# Swapping residues in a minibinder for a GIY-YIG nuclease

The target is a GIY-YIG nuclease family protein from Verrucomicrobiota.

Target sequence: MFYVYLLHSAKDNGFYIGFSTDLKRRLSEHRRGASFATKSRGPWKLVYYEAYTEGEDAEGREKFLKSGAGRRFLRGHLRHYLRVKGCASRGSDHKQPTIH

Starting binder: EEKYYDKKLLKSMPKEVLELMLDFLKSDETIPFPYKASKPYIFIFREKPSKKEKKEAEEAIKELEKLL

The predicted pose of the binder on its target:
Amino acid sequence: MFYVYLLHSAKDNGFYIGFSTDLKRRLSEHRRGASFATKSRGPWKLVYYEAYTEGEDAEGREKFLKSGAGRRFLRGHLRHYLRVKGCASRGSDHKQPTIH
Amino acid sequence: EEKYYDKKLLKSMPKEVLELMLDFLKSDETIPFPYKASKPYIFIFREKPSKKEKKEAEEAIKELEKLL
């Protein structure tokens, strides 16, 4: 399975969009500060993920979610979460390194 | 009228996806909710779930344990 996921940073109220074939291992890496893309912005919480059977579909989805249109989509689908936290989706301010 | 944990949806999911969902549901962190009945499988986490959402999550755990 191929996972596209969204983390929320309590430090800056921003988001990080990532891709992984092993979501639990990847989340553990973020929690330990083992990812250069996210280590300065912890702590992180997983707020959203999608599971795909095809890697190309997941990669295309990751690119979409990082775009302006993707940001609008996330605002609509995470409206309750964003209202409670008082934050706006920025998409990925720091692109994930290629870690699969 | 939105139903997050449909038995037909859960039966359609790959075993790896069901196992991951069950792991998240049993943790004390946040509760993943399936959003869509087909590909892709979409999950949204709630930090402060309603009473309805908590009840649906408990029912989902029971259903997942039957499927796995």

All structures and binding effects here are computed, and none has been measured.

## Round 1: L20D, Y35N

Binder Leu20 packs against target Tyr3, Leu23, Lys24 and Tyr49, and binder Tyr35 against target His77. Can smaller, polar residues serve?

Result: The pair is predicted to be damaging, and no reliable pose emerges. Burying aspartate's charge in a largely hydrophobic patch is a plausible cause.

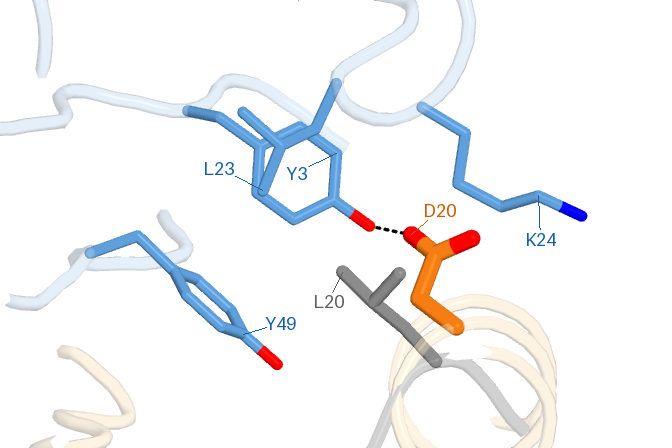
L20D beside target Tyr3, Leu23, Lys24 and Tyr49, with the old side chain gray, the new orange and the target blue. Only one of the repeated predictions is pictured each time, with dashes for its possible hydrogen bonds; the text follows the consensus of the predictions, so the two can differ.

## Round 2: P40A, I42T

The binder's loop residue Pro40 rests on target Tyr52, and its strand residue Ile42 on target Tyr48 and Glu50. What do these swaps do?

Result: They are predicted to be highly advantageous, and this design becomes the incumbent. Both positions keep their partners. Binder Lys39 leaves target Thr53 for Tyr52 and a salt bridge with Asp57, while binder Val17 replaces Tyr41 in packing against target Ala51. Removing the rigid proline may let the loop settle.

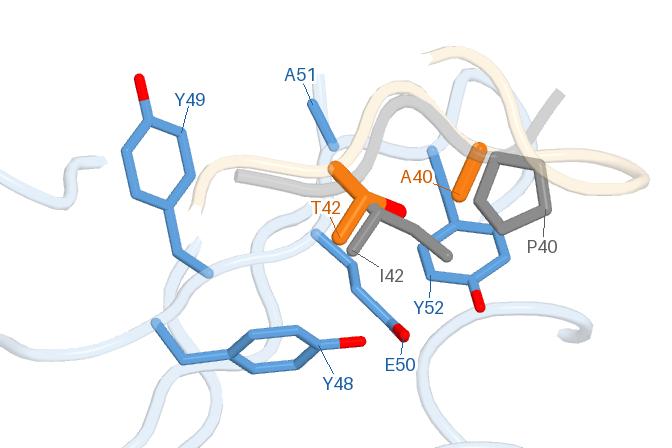
I42T and P40A with target residues Tyr48 through Tyr52.

## Round 3: E16Q, A40V, F43Y, F45N

Binder Glu16 touches target Met1 and hydrogen-bonds to Tyr3, while binder Ala40 meets target Tyr52. Binder Phe43 and Phe45 pair backbones with target Tyr49 and Val47, their rings covering Tyr49 and, for Phe45, Leu46 and Val47. Can all four change?

Result: The set is predicted to be severely damaging, leaving the pose uncertain. Asn45 probably cannot replace the ring's hydrophobic packing.

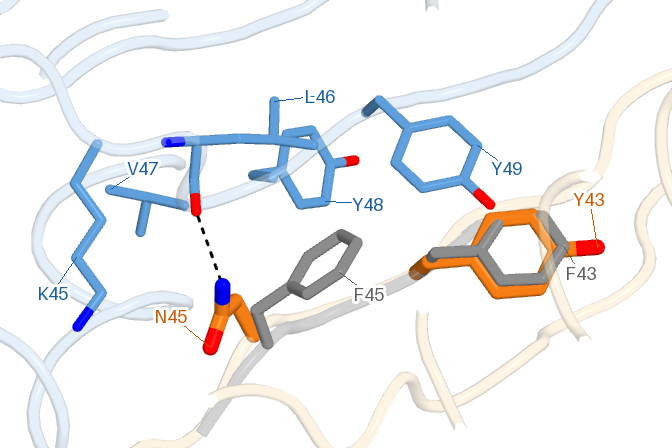
F45N and F43Y with target residues Lys45 through Tyr49.

## Round 4: E16D, A40S, F45S, E47S

These swaps alter binder Glu16, Ala40 and Phe45 again, plus Glu47, which forms salt bridges with target Lys45 and Lys85. How does the design fare?

Result: The prediction is a damaging effect. Asp16 loses the bond to target Tyr3, and Ser47 both salt bridges. Ser40 stays on target Tyr52. Ser45 holds target Val47 but releases Leu46 and Tyr49, suggesting backbone pairing alone is insufficient.

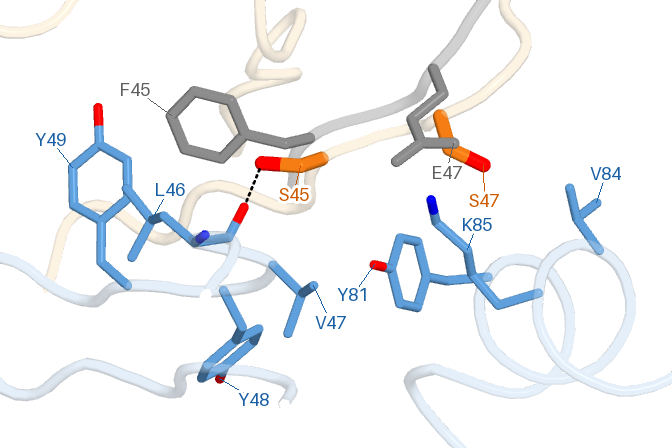
F45S and E47S near target Leu46, Val47, Tyr49 and Lys85.

## Round 5: K3Y, D6S, P32L, T42I

Of these binder residues, only Thr42 steadily touches the target, at Tyr48 and Glu50. What follows from replacing them?

Result: The swaps are predicted to be tolerated, with essentially no change, so the incumbent stays. Ile42 keeps the same partners. Leu32 reaches target Tyr49, while binder Asp23 loses packing against target Lys24.

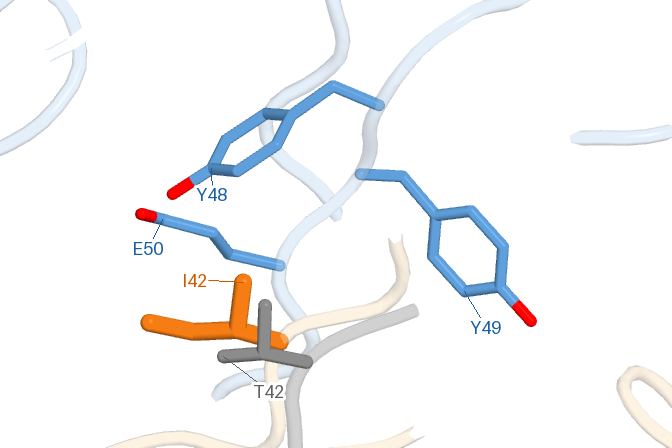
T42I with target Tyr48, Tyr49 and Glu50.

## Round 6: V17M, L20M, D23F, K39W

Binder Val17 touches target Met1 and Ala51, and binder Leu20 fills the patch around target Tyr3. Binder Asp23 and Lys39 form salt bridges with target Lys24 and Asp57. What does added bulk do?

Result: It is predicted to be strongly damaging. The methionines preserve their contacts, but both salt bridges vanish, and Trp39 moves to target Glu50, Arg61 and Phe73. Lost charge pairing may be responsible.

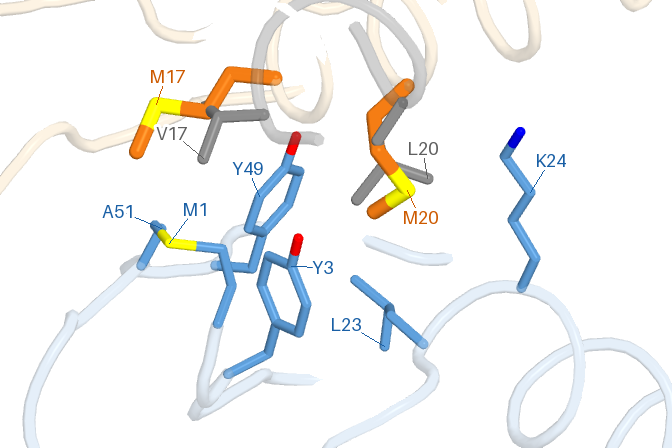
L20M and V17M near target Met1, Tyr3, Leu23, Lys24, Tyr49 and Ala51.

## Round 7: L20V, F24M, F43Y, F45L

Binder Phe24 lies against target Leu23, Leu27, Leu46 and Tyr49, and binder Leu20, Phe43 and Phe45 also touch that tyrosine. Are similar residues interchangeable here?

Result: No dependable pose is found, and the combination is predicted to be very damaging. Shape probably matters alongside hydrophobicity.

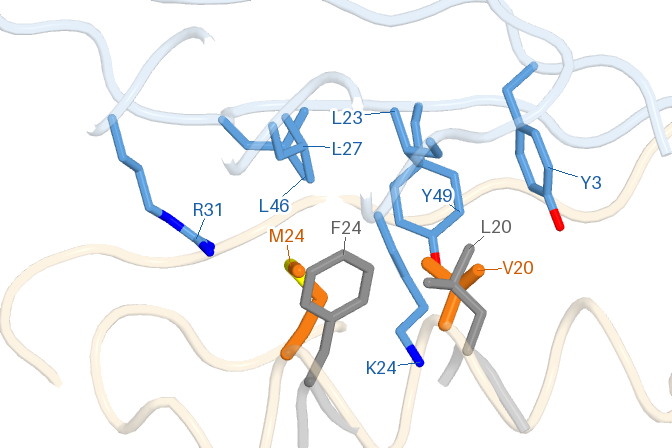
L20V and F24M near target Tyr3, Leu23, Leu27, Leu46 and Tyr49.

## Round 8: E16W, A40S

Binder Glu16 bonds to target Tyr3, and binder Ala40 touches target Tyr52. How do tryptophan and serine compare?

Result: They are predicted to be heavily damaging, with no convincing pose. Ser40 keeps its contact in round 4, so suspicion falls on the bulky Trp16.

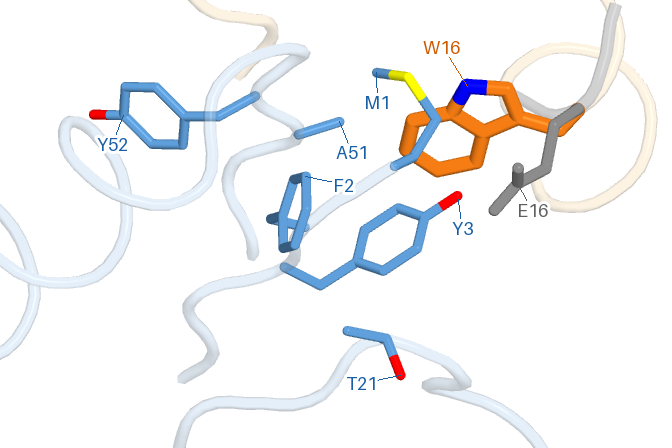
E16W, laid onto the incumbent's pose, near target Met1, Tyr3 and Thr21.

## Round 9: E16I, Y35D

In the incumbent, binder Glu16 and Tyr35 hydrogen-bond to target Tyr3 and His77, respectively. What happens when both change?

Result: A sharply damaging effect is predicted. Asp35 retains its bond, but Ile16 touches only target Met1. Binder Pro14 and Val17 also lose contacts, suggesting that Glu16 helps seat its helix.

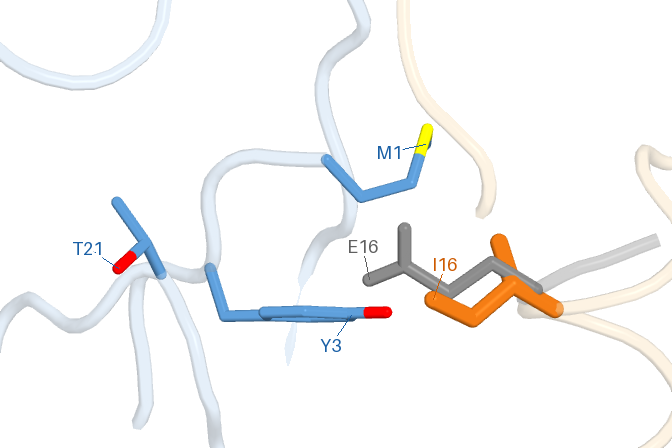
E16I with target Met1, Tyr3 and Thr21.

## Round 10: Y41K, F45V

Binder Tyr41 and Phe45 pair backbones with target Ala51 and Val47, and Phe45 adds ring packing. Can the strand take lysine and valine?

Result: This pair is predicted to be deeply damaging, and the pose is unresolved. Valine suits strands but may be too short to cover target Leu46 and Tyr49.

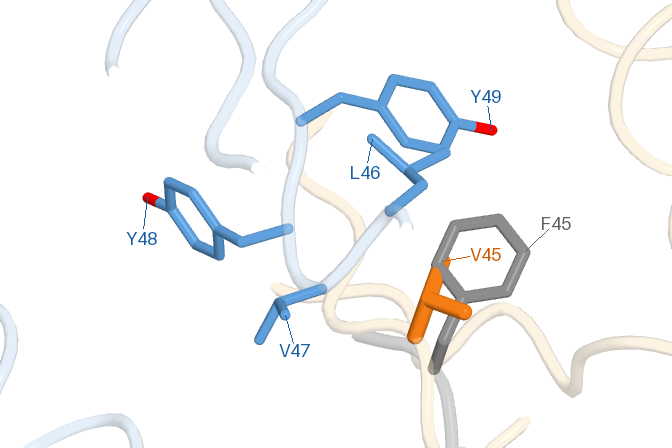
F45V with target residues Leu46 through Tyr49.

## Round 11: E16Q, F24A, F45Y, E47K

Binder Phe24 and Phe45 share target Leu46 and Tyr49, Glu16 bonds to target Tyr3, and Glu47 pairs with two target lysines. What do these replacements bring?

Result: Together they are predicted to be severely damaging. Tyr45 keeps its contacts, but Gln16 only grazes the target and Ala24 disengages. Lys47 trades both salt bridges for target Tyr81, probably repelled by the lysines.

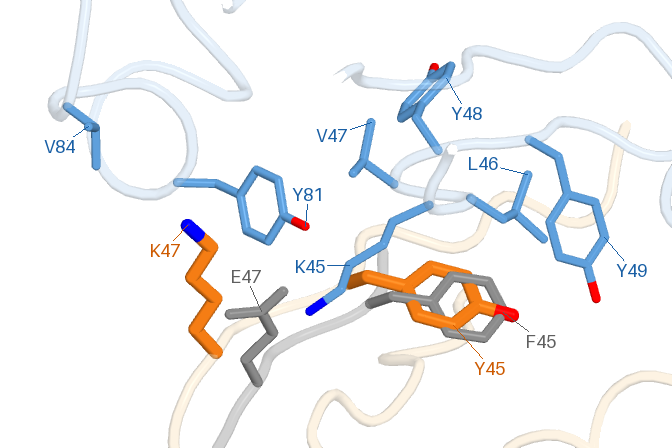
F45Y and E47K near target Lys45, Leu46, Val47, Tyr49 and Tyr81.

## Round 12: E1Q, D28G

Binder Glu1 and Asp28 sit in loops without lasting target contacts. Does removing their charges matter?

Result: The swaps are predicted to be advantageous and enter the incumbent. Neither new residue engages the target, although binder Ile44 gains target Leu78. The contacts offer no clear explanation.

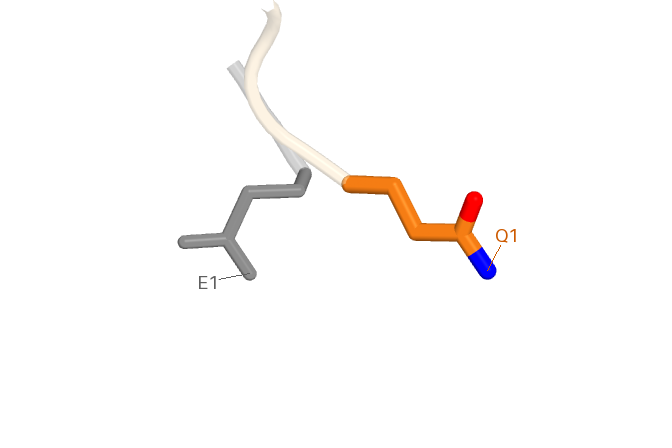
E1Q, with no target residue close enough to draw.

## Round 13: L20N, P34W

Binder Leu20 spans target Tyr3, Leu23, Lys24 and Tyr49, whereas binder Pro34 has no steady partner. How do asparagine and tryptophan fare?

Result: The predicted effect is damaging. Trp34 finds no partner. Asn20 bonds to target Tyr3 and keeps Lys24, but that probably cannot repay losing Leu23 and Tyr49.

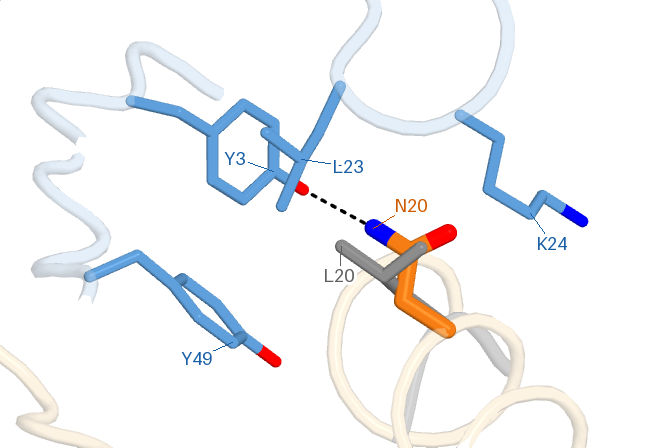
L20N with target Tyr3, Leu23, Lys24 and Tyr49.

## Round 14: K3L, F24N, K39N, T42V

Binder Lys3 is unengaged, Phe24 covers three target leucines and Tyr49, Lys39 pairs with target Asp57, and Thr42 meets target Tyr48 and Glu50. What is the combined effect?

Result: The set is predicted to be tolerated, roughly matching the incumbent, which stays. Asn24 and Asn39 hydrogen-bond to target Tyr49 and Asp57, perhaps offsetting the lost packing and salt bridge. Val42 keeps both partners.

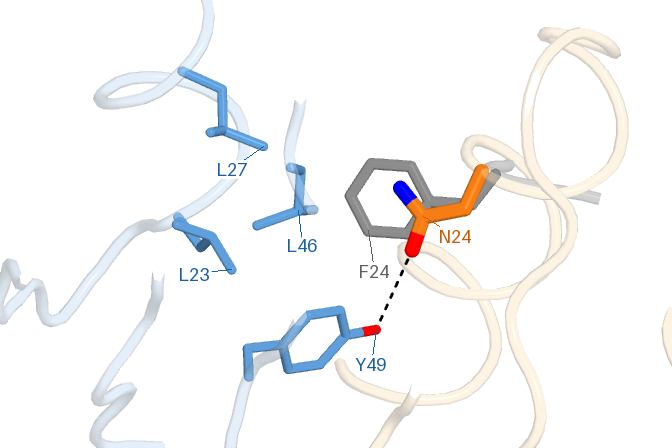
F24N with target Leu23, Leu27, Leu46 and Tyr49.

## Round 15: E2P, D6S, M21L, T42I

Binder Glu2 and Asp6 lack steady contacts, Met21 brushes target Tyr49, and Thr42 rests on target Tyr48 and Glu50. Do these swaps make a difference?

Result: They are predicted to be advantageous, and all four carry forward. Their contacts are unchanged, and binder Tyr35 loses its bond to target His77, so the gain is unexplained. D6S and T42I also appear in round 5 without a net benefit.

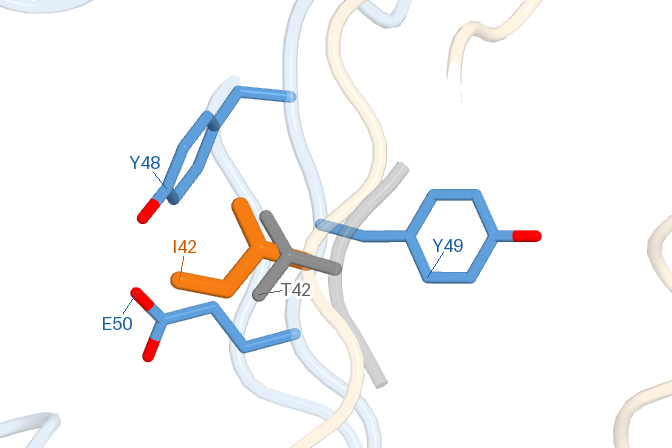
T42I beside target Tyr48, Tyr49 and Glu50.

## Round 16: Y41F, I44V

Binder Tyr41 pairs its backbone with target Ala51, and binder Ile44 now touches target Tyr48 and His77. What does trimming each do?

Result: Trimming is predicted to be tolerated, changing little, and the incumbent stands. Phe41 keeps the backbone bond, which needs no hydroxyl. Val44 retains only target Tyr48.

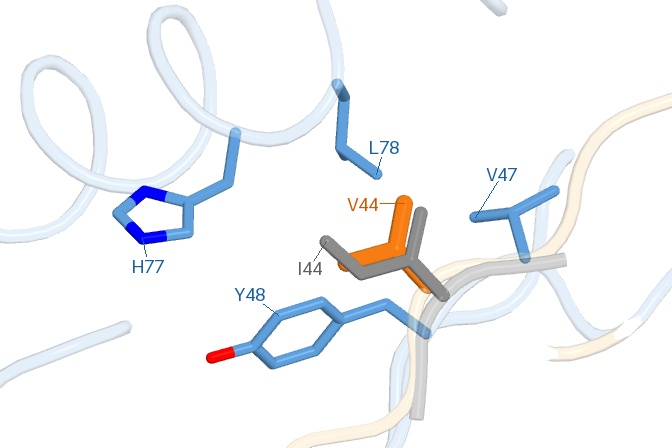
I44V with target Val47, Tyr48, His77 and Leu78.

## The overall best design

The round 15 design carries E1Q, E2P, D6S, M21L, D28G and P40A, with position 42 back to isoleucine. Its interface is modelled with confidence, and it is predicted to be highly advantageous compared with the start.

Final binder: QPKYYSKKLLKSMPKEVLELLLDFLKSGETIPFPYKASKAYIFIFREKPSKKEKKEAEEAIKELEKLL

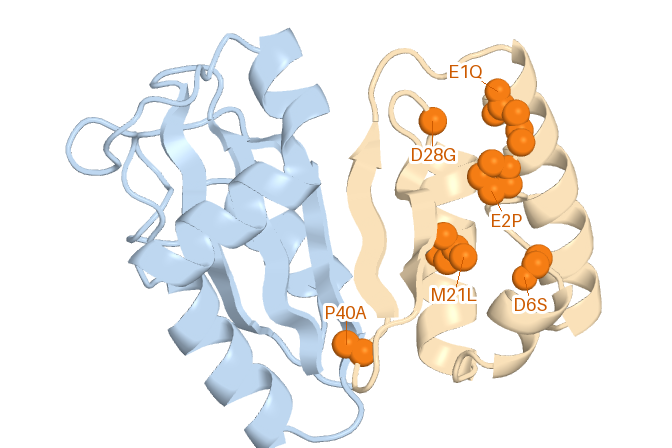
The final complex, with the target pale blue, the binder pale orange and side chains that differ from the start as orange spheres.

## What this target wants

Every round combines swaps, so individual preferences are inferences. The predictions favor a binder strand whose positions 41, 43 and 45 pair with target Ala51, Tyr49 and Val47. Phenylalanines at 43 and 45 and leucine at 20 cover the hydrophobic surface around target Tyr49. Phe24 adds packing, although asparagine is tolerated in one combination.

Around this core, they favor binder Glu16 for target Tyr3, Asp23 for target Lys24, Glu47 for target Lys45 and Lys85, and a partner for target Asp57 at position 39. Alanine suits binder position 40, and position 42 accepts isoleucine, threonine or valine.

The predictions argue against polar residues at binder position 20, smaller side chains at 45, replacing Glu16, and positive charge at 47.